Design review of a nanobody against interleukin-36 gamma

The target was mammalian interleukin-36 gamma, an inflammatory cytokine of the interleukin-1 family. Its site was a patch of strands and loops mixing hydrophobic, polar and charged side chains.

Target sequence: MLHFRANPDHSKTLQAAHPEVGIISDLNQQVWALQNETLVAVPQSGNAVPVKVAVFPCQHREALEQGKGDPIYMGIDRQEICLSCEDAGKPTLQLKKQNLRDLYDNREPVKSFLFYHSRPGGTSTFESAAFPGWFIASSQKSEPLCLTSELGTTYNTAFNFEIKT

Starting nanobody: EVQLVESGGGLVQAGGSLRLSCVASGIGARLNGAAWYRQPPGNERDWVATIFKGLTSYADSVKGRFTVSRDNAKNTLYLQMNSLEPEDTATYYCWDLERDIWGQGTLVTVSS

Predicted structure:
């Protein structure tokens, strides 16, 4: 479960918000990891090192589509590298140079970096705000994470997020 | 197993330059995404610079003075430090993003 501890009433106290940090796995015992500078889902058995993912909420839900999950930004912990959805012939998941706190502090949502996080049935899904109907997905073949608009096929869009301190 | 070894630290006068190296060694050693951190005496470890997919990023305190680079053929990460100031005094660490491993550090002392 993702828990956000930002203080929404900053007019009374000035407090630095902190991202939630954790590891992410799919239901096929694959973990998110960085291999050859690519975000992949690979079996945790053996020598795979799960990547720590940092998550900030978007503070401007009122400017976003209602009835969607919680709007979040996702980055690599302690780095200026964030997950982005870009049009590269089709909706494509990428790692881009971007400061995660700058996204949190932005006065407007930055939709290419924004995901709607939902927990139907207790597992997490991450829908691209820039490409509605497209979700972060893994395959069972230890491949790069991608975006998919097709559910219930070879792609898995359900994940567990285990918070790490 | 893969190990990171930093070198090139030492004593330098303010305004001077130093080049740090971090060599990755071991079976399958390949230094992909990598970063430099530093720990000033009595302080926490602070981020300095990252290289990832050929793109570089820097902490505000070092922008324009420090340059991170990587030589893939030698599995070596470099930090070129110019216009050094006493506040740059720290132990500098190399970090492998993908393996989550650190080197032992190399001490840089900048005297006034």
């Amino acid at each position: 479960m993702l828990h956000f501890r930002a203080n929404p009433d900053h007019s009374k106290t000035l407090q630095a918000a902190h991202p939630e940090v954790g590891i992410i796995s799919d239901l096929n015992q694959q973990v998110w990891a960085l291999q050859n500078e690519t975000l992949v889902a690979v079996p945790q058995s053996g020598n795979a090192v799960p990547v720590k993912v940092a998550v900030f909420p978007c503070q401007h839900r009122e400017a976003l589509e209602q009835g969607k999950g919680d709007p979040i930004y996702m980055g690599i912990d302690r780095q200026e590298i964030c997950l982005s959805c870009e049009d590269a012939g089709k909706p494509t998941l990428q790692l881009k140079k971007q400061n995660l706190r700058d996204l949190y502090d932005n006065r407007e949502p930055v939709k290419s970096f924004l995901f709607y996080h939902s927990r139907p049935g207790g597992t997490s899904t991450f829908e691209s705000a820039a490409f509605p109907g497209w979700f972060i997905a893994s395959s069972q073949k230890s491949e790069p994470l991608c975006l998919t608009s097709e559910l219930g096929t070879t792609y898995n869009t359900a994940f567990n997020f285990e918070i790490k301190t | 197993e893969v190990q990171l070894v930093e070198s090139g630290g030492g004593l330098v006068q303010a305004g001077g330059s130093l080049r740090l190296s971090c060599v990755a060694s071991g079976i399958g050693a390949r230094l992909n995404g990598a970063a430099w951190y530093r720990q000033p005496p009595g302080n926490e470890r602070d981020w300095v610079a990252t290289i990832f997919k050929g793109l570089t990023s820097y902490a505000d305190s070092v922008k324009g003075r420090f340059t991170v680079s990587r030589d893939n053929a030698k599995n070596t990460l470099y930090l070129q430090m110019n216009s050094l100031e006493p506040e740059d005094t720290a132990t500098y660490y190399c970090w492998d993003l993908e393996r989550d491993i650190w080197g032992q550090g190399t001490l840089v002392t900048v005297s006034s």

All structures, and all effects on binding, were computed rather than measured. Numbering ran sequentially along each chain, with no antibody scheme. The target's loops presented N36 and E37, R78 to E80, and V49, while its strands supplied L34, Q35, I81 and L95 to K97. Each mutant was made from the best design so far, the incumbent, and compared with it.

The first mutant changed G to D at position 54 in the binder's CDR2, where the glycine had no steady target contact. It was predicted to bind tighter and became the incumbent. D54 made no steady contact either, but binder G33 and K53 gained hydrogen bonds to target E37, and binder L55 settled against target K97. The effect may have been indirect, through the shape of the loop.

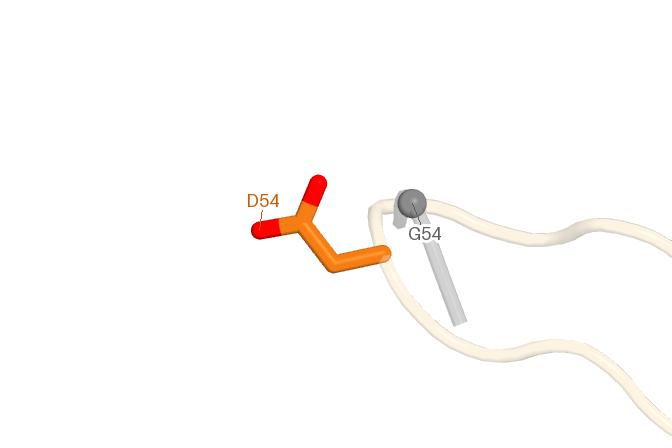
G to D at position 54, old side chain gray and new orange, with no target residue (blue in close-ups) near enough to draw. In every panel, a dashed line is a polar contact in that particular model; the text counts only contacts that most of the models share.

Next came R to Y at position 30 in CDR1 and W to L at position 95 in CDR3. R30 had hydrogen-bonded to target N36, and W95 had rested against target R78 and Q79. The pair spared predicted affinity, and the incumbent stayed. Y30 found no steady partner and L95 only grazed Q79, suggesting that the old contacts were dispensable.

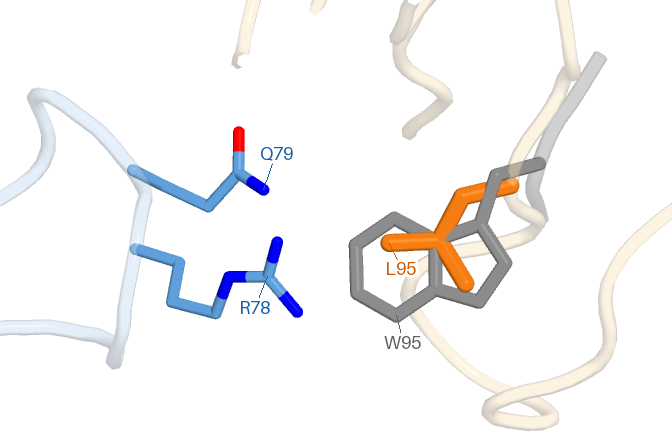
W to L at position 95, beside target R78 and Q79.

K to H at position 53 in CDR2 was paired with E to L at position 98 in CDR3. K53 had packed against and hydrogen-bonded to target E37, while E98 had lain against target L34 and Q35 and hydrogen-bonded to the backbone of N36 and E37. The mutant was expected to bind far less readily and was dropped. It could not be placed reliably on the target, plausibly because a leucine side chain cannot accept hydrogen bonds as a carboxylate does, though neither change was isolated.

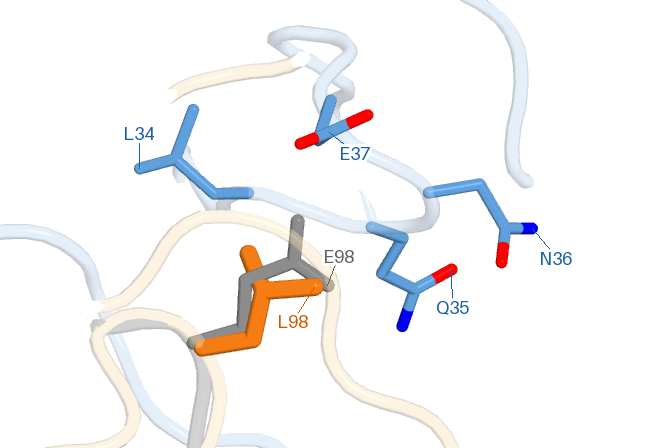
E to L at position 98, laid onto the earlier pose beside target L34, Q35, N36 and E37.

Another mutant combined L to I at position 55 in CDR2 with L to M at position 97 in CDR3. The leucines had touched target K97 and Q79, respectively. Computed binding strength was higher than the incumbent's, and both changes were kept. I55 reached target K96 as well as K97, and M97 spanned target L34, Q79 and I81. Broader packing by either residue could explain the gain, with the long, flexible methionine able to reach the hydrophobic strands.

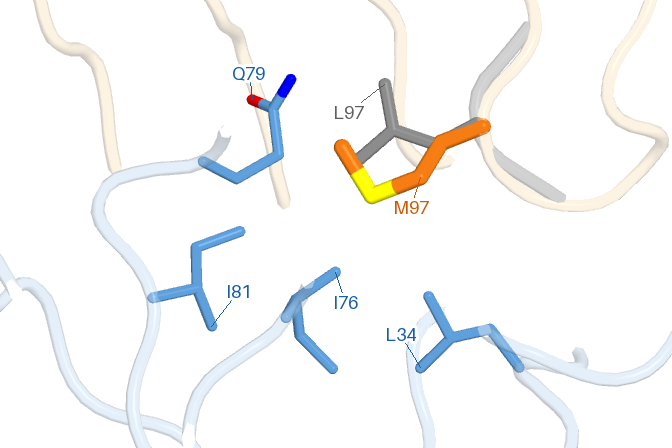
L to M at position 97, among target L34, I76, Q79 and I81.

N to G at position 32 in CDR1 came with F to L at position 52 and S to T at position 57 in CDR2. On the target, the asparagine had touched E37, the phenylalanine L34, E37, I81 and L95, and the serine E80. Predicted binding improved, and all three changes were carried forward. G32 only brushed target E37, and L52 kept E37 and I81. T57 hydrogen-bonded to the backbone of target Q79 and packed against E80 and K97. Binder framework residue W47 gained packing and a hydrogen bond with Q79, and binder I55 reached I81. Smaller residues at 32 and 52 may have let the binder settle around Q79, or the threonine may have anchored it there.

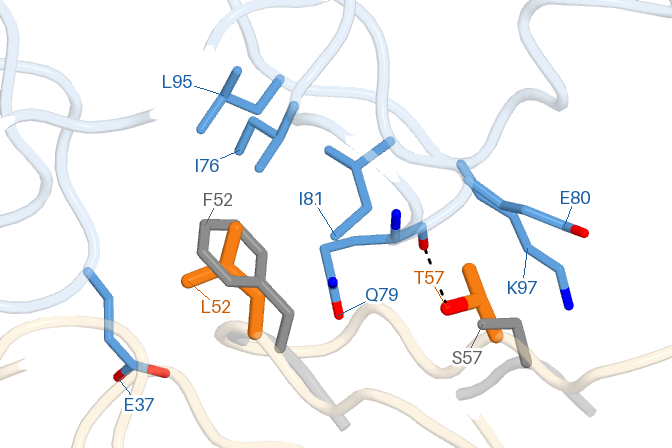
F to L at position 52 and S to T at position 57, with target E37, Q79, E80, I81, L95 and K97.

G to M at position 32 was then tried with L to P at position 52. G32 had grazed target E37, and L52 had sat against E37 and I81. The mutant was predicted to bind much more loosely and was set aside. No dependable complex emerged. Proline may have distorted CDR2, or methionine may have crowded E37.

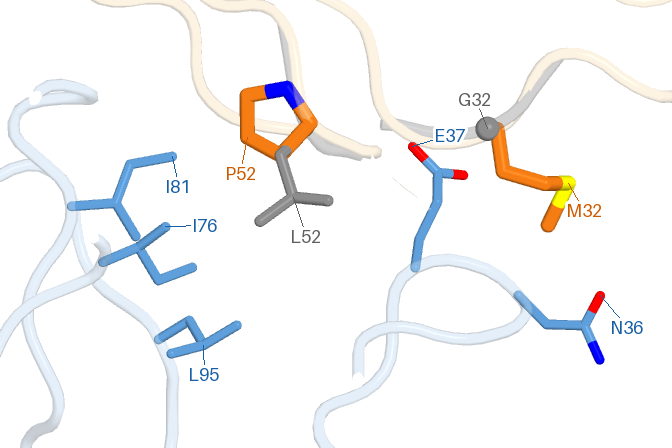
L to P at position 52 and G to M at position 32, laid onto the earlier pose near target N36, E37, I81 and L95.

D to L at position 100 in CDR3 replaced a residue that leaned on target V49. The change severely compromised predicted affinity and was not kept. L100 still met V49, while binder W47 lost its hydrogen bond to target Q79. Leucine would seem a natural partner for valine, and the contacts did not explain so large a loss.

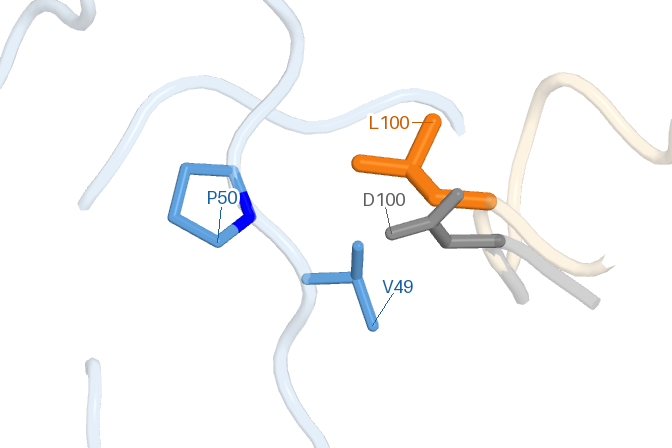
D to L at position 100, beside target V49 and P50.

T to I at position 57 accompanied E to D at position 98. T57 had bonded to the target backbone at Q79, and E98 to that at N36 and E37. The mutant was expected to bind far less readily, so the incumbent stood. I57 packed against target E80, I81 and K97 without the hydrogen bond, D98 kept only target L34 and N36, and binder W47 let go of Q79. Removing a hydroxyl and shortening the acid's reach could each have contributed.

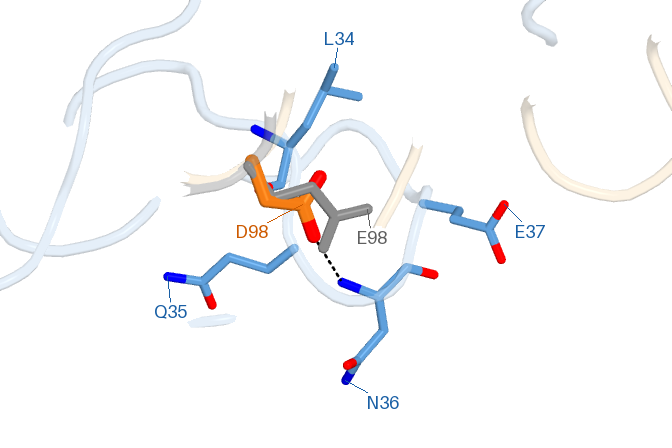
E to D at position 98, facing target L34, Q35, N36 and E37.

The next mutant carried G to H at position 33 in CDR1, I to Q at position 55 and E to F at position 98. G33 had skimmed target E37, I55 had covered target I81, K96 and K97, and E98 had held target L34 through E37. Modelled binding strength was far below the incumbent's, and the mutant was discarded. Its placement was too uncertain to read contacts, but the missing carboxylate and added bulk near E37 were possible causes.

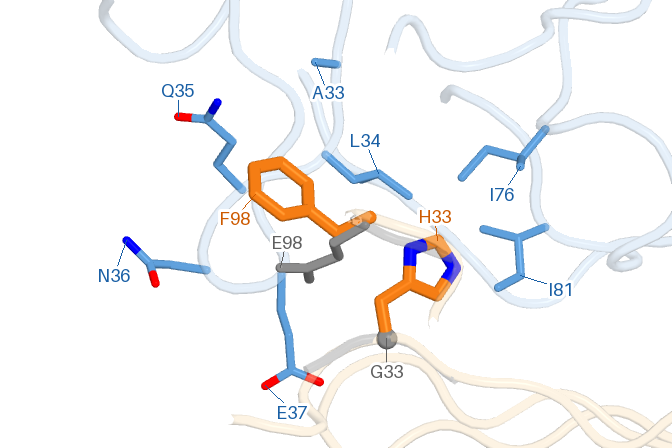
E to F at position 98 and G to H at position 33, laid onto the earlier pose near target L34 through E37 and I81.

Within CDR1, R to Y at position 30, G to R at position 33 and A to P at position 35 were made together. The old residues had only glancing contacts, R30 with target N36 and E37, G33 with E37, and A35 with Q79. Predicted binding deteriorated sharply, and nothing was kept. Y30 had no steady contact, but R33 formed a salt bridge with target E37 and P35 packed against Q79. Target E80 gained a salt bridge to binder K63 while nearing the like charge of binder D60. That repulsion, or backbone strain from proline, may have outweighed the added contacts.

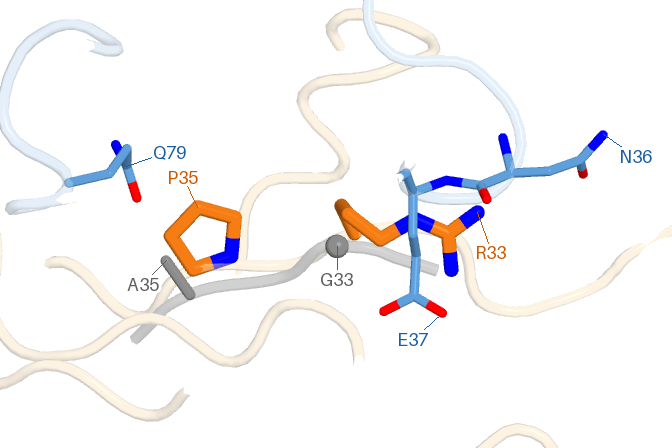
G to R at position 33 and A to P at position 35, with target N36, E37 and Q79.

G to D at position 32 was combined with T to Q at position 57. G32 had lightly touched target E37, and T57 had engaged target Q79, E80 and K97. Computed binding was much worse than that of the incumbent, which remained. D32 put a negative charge beside E37, Q57 bonded to the backbone of E80 instead of Q79, and binder W47 lost Q79. Charge repulsion and the displaced hydrogen bond were both plausible causes.

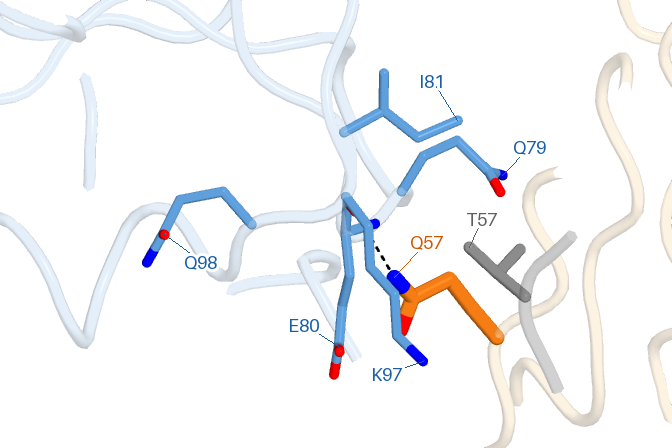
T to Q at position 57, near target Q79, E80, I81 and K97.

E to F at position 98 was also paired with R to K at position 99. E98 had gripped target L34 through E37, whereas R99 had scarcely reached target V49. The mutant was predicted to bind far more loosely and was rejected. It had no trustworthy pose. Because the change at 99 was conservative and peripheral, loss of the glutamate was the likelier cause.

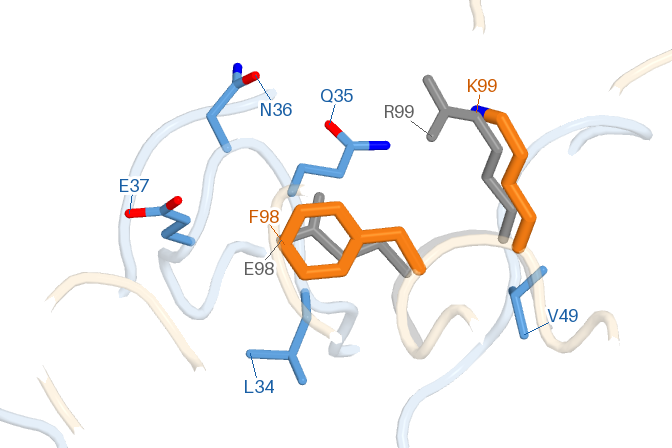
E to F at position 98 and R to K at position 99, laid onto the earlier pose with target L34 through E37 and V49.

K to T at position 53 replaced a lysine that packed against target E37 and bonded to it through the binder's backbone. The change left predicted affinity about level, and the incumbent kept its lysine. T53 preserved both interactions, suggesting that the positive charge mattered little.

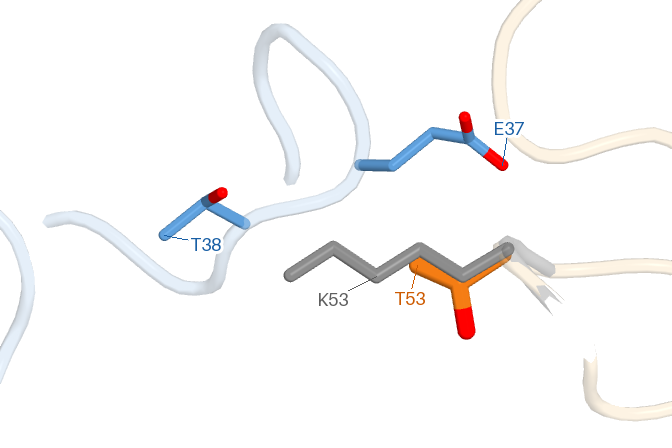
K to T at position 53, beside target E37 and T38.

L to F at position 52 and M to L at position 97 restored two starting residues. L52 had contacted target E37 and I81, and M97 target Q79. The mutant was expected to bind less readily and was not adopted. F52 regained target L34 and L95, but L97 merely grazed L34, and binder Y37 and W47 lost their hydrogen bonds to Q79. Wider aromatic packing apparently did not make up for a weaker hold on Q79.

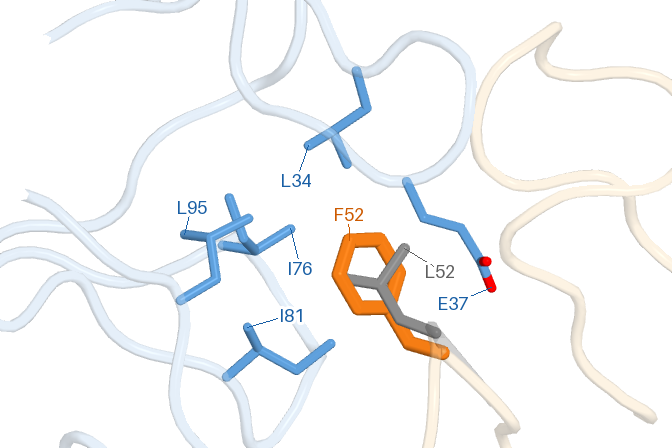
L to F at position 52, among target L34, E37, I76, I81 and L95.

A CDR2 mutant joined K to G at position 53, I to Y at position 55 and Y to R at position 58. K53 had engaged target E37, I55 had lain across target I81, K96 and K97, and Y58 had brushed target E80. Modelled binding strength was lower, and the incumbent stayed. G53 kept its backbone bond but lost the packing, Y55 missed I81, and R58 hardly touched E80. Reduced packing at 53 or 55 may have been responsible.

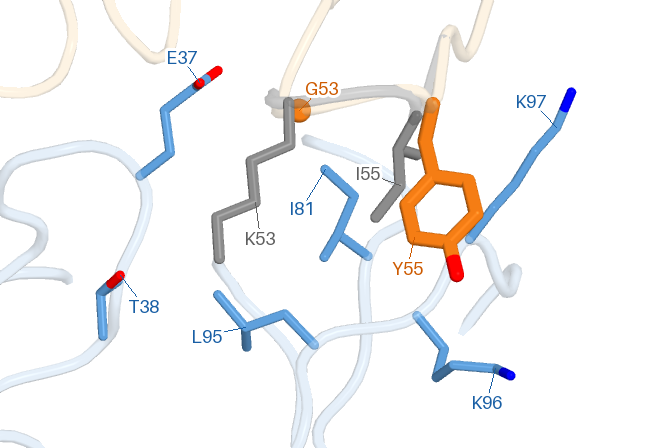
I to Y at position 55 and K to G at position 53, with target E37, I81, K96 and K97.

The best design overall carried G32, L52, D54, I55, T57 and M97. It was predicted to bind far better than the start, with a confidently modelled interface.

Final nanobody: EVQLVESGGGLVQAGGSLRLSCVASGIGARLGGAAWYRQPPGNERDWVATILKDITTYADSVKGRFTVSRDNAKNTLYLQMNSLEPEDTATYYCWDMERDIWGQGTLVTVSS

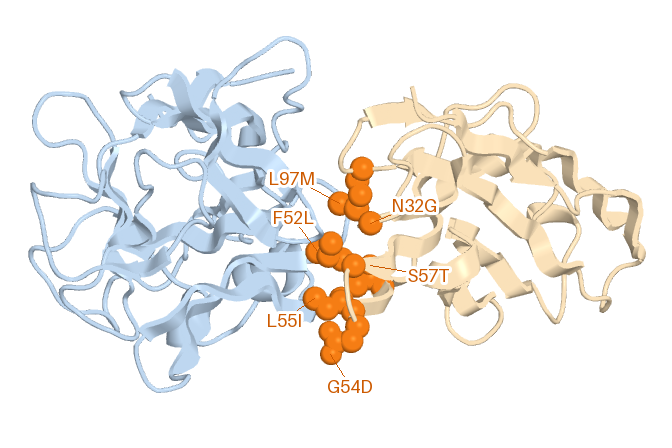
The final complex, target pale blue and binder pale orange, with side chains that differ from the start as orange spheres.

The predictions favored a binder that held both the E37 and Q79 loops of the target. At the first, binder E98 offered a carboxylate long enough to reach the backbone of N36 and E37, supported by a salt bridge from binder R70 and by lysine or threonine at 53. Every mutant replacing E98 fared far worse, although none changed it alone. Around target Q79, the predictions favored hydrogen bonds from binder Y37, W47, T50 and T57, with flexible M97 packed alongside. They also favored the medium-sized aliphatic L52 and I55 over target I81, aspartate at binder positions 54 and 100, and glycine at 32 and 33. The things to avoid, mostly inferred from combined changes, were bulk or negative charge in CDR1 beside target E37, proline at binder positions 35 or 52, and extra packing gained at the cost of hydrogen bonds to target Q79.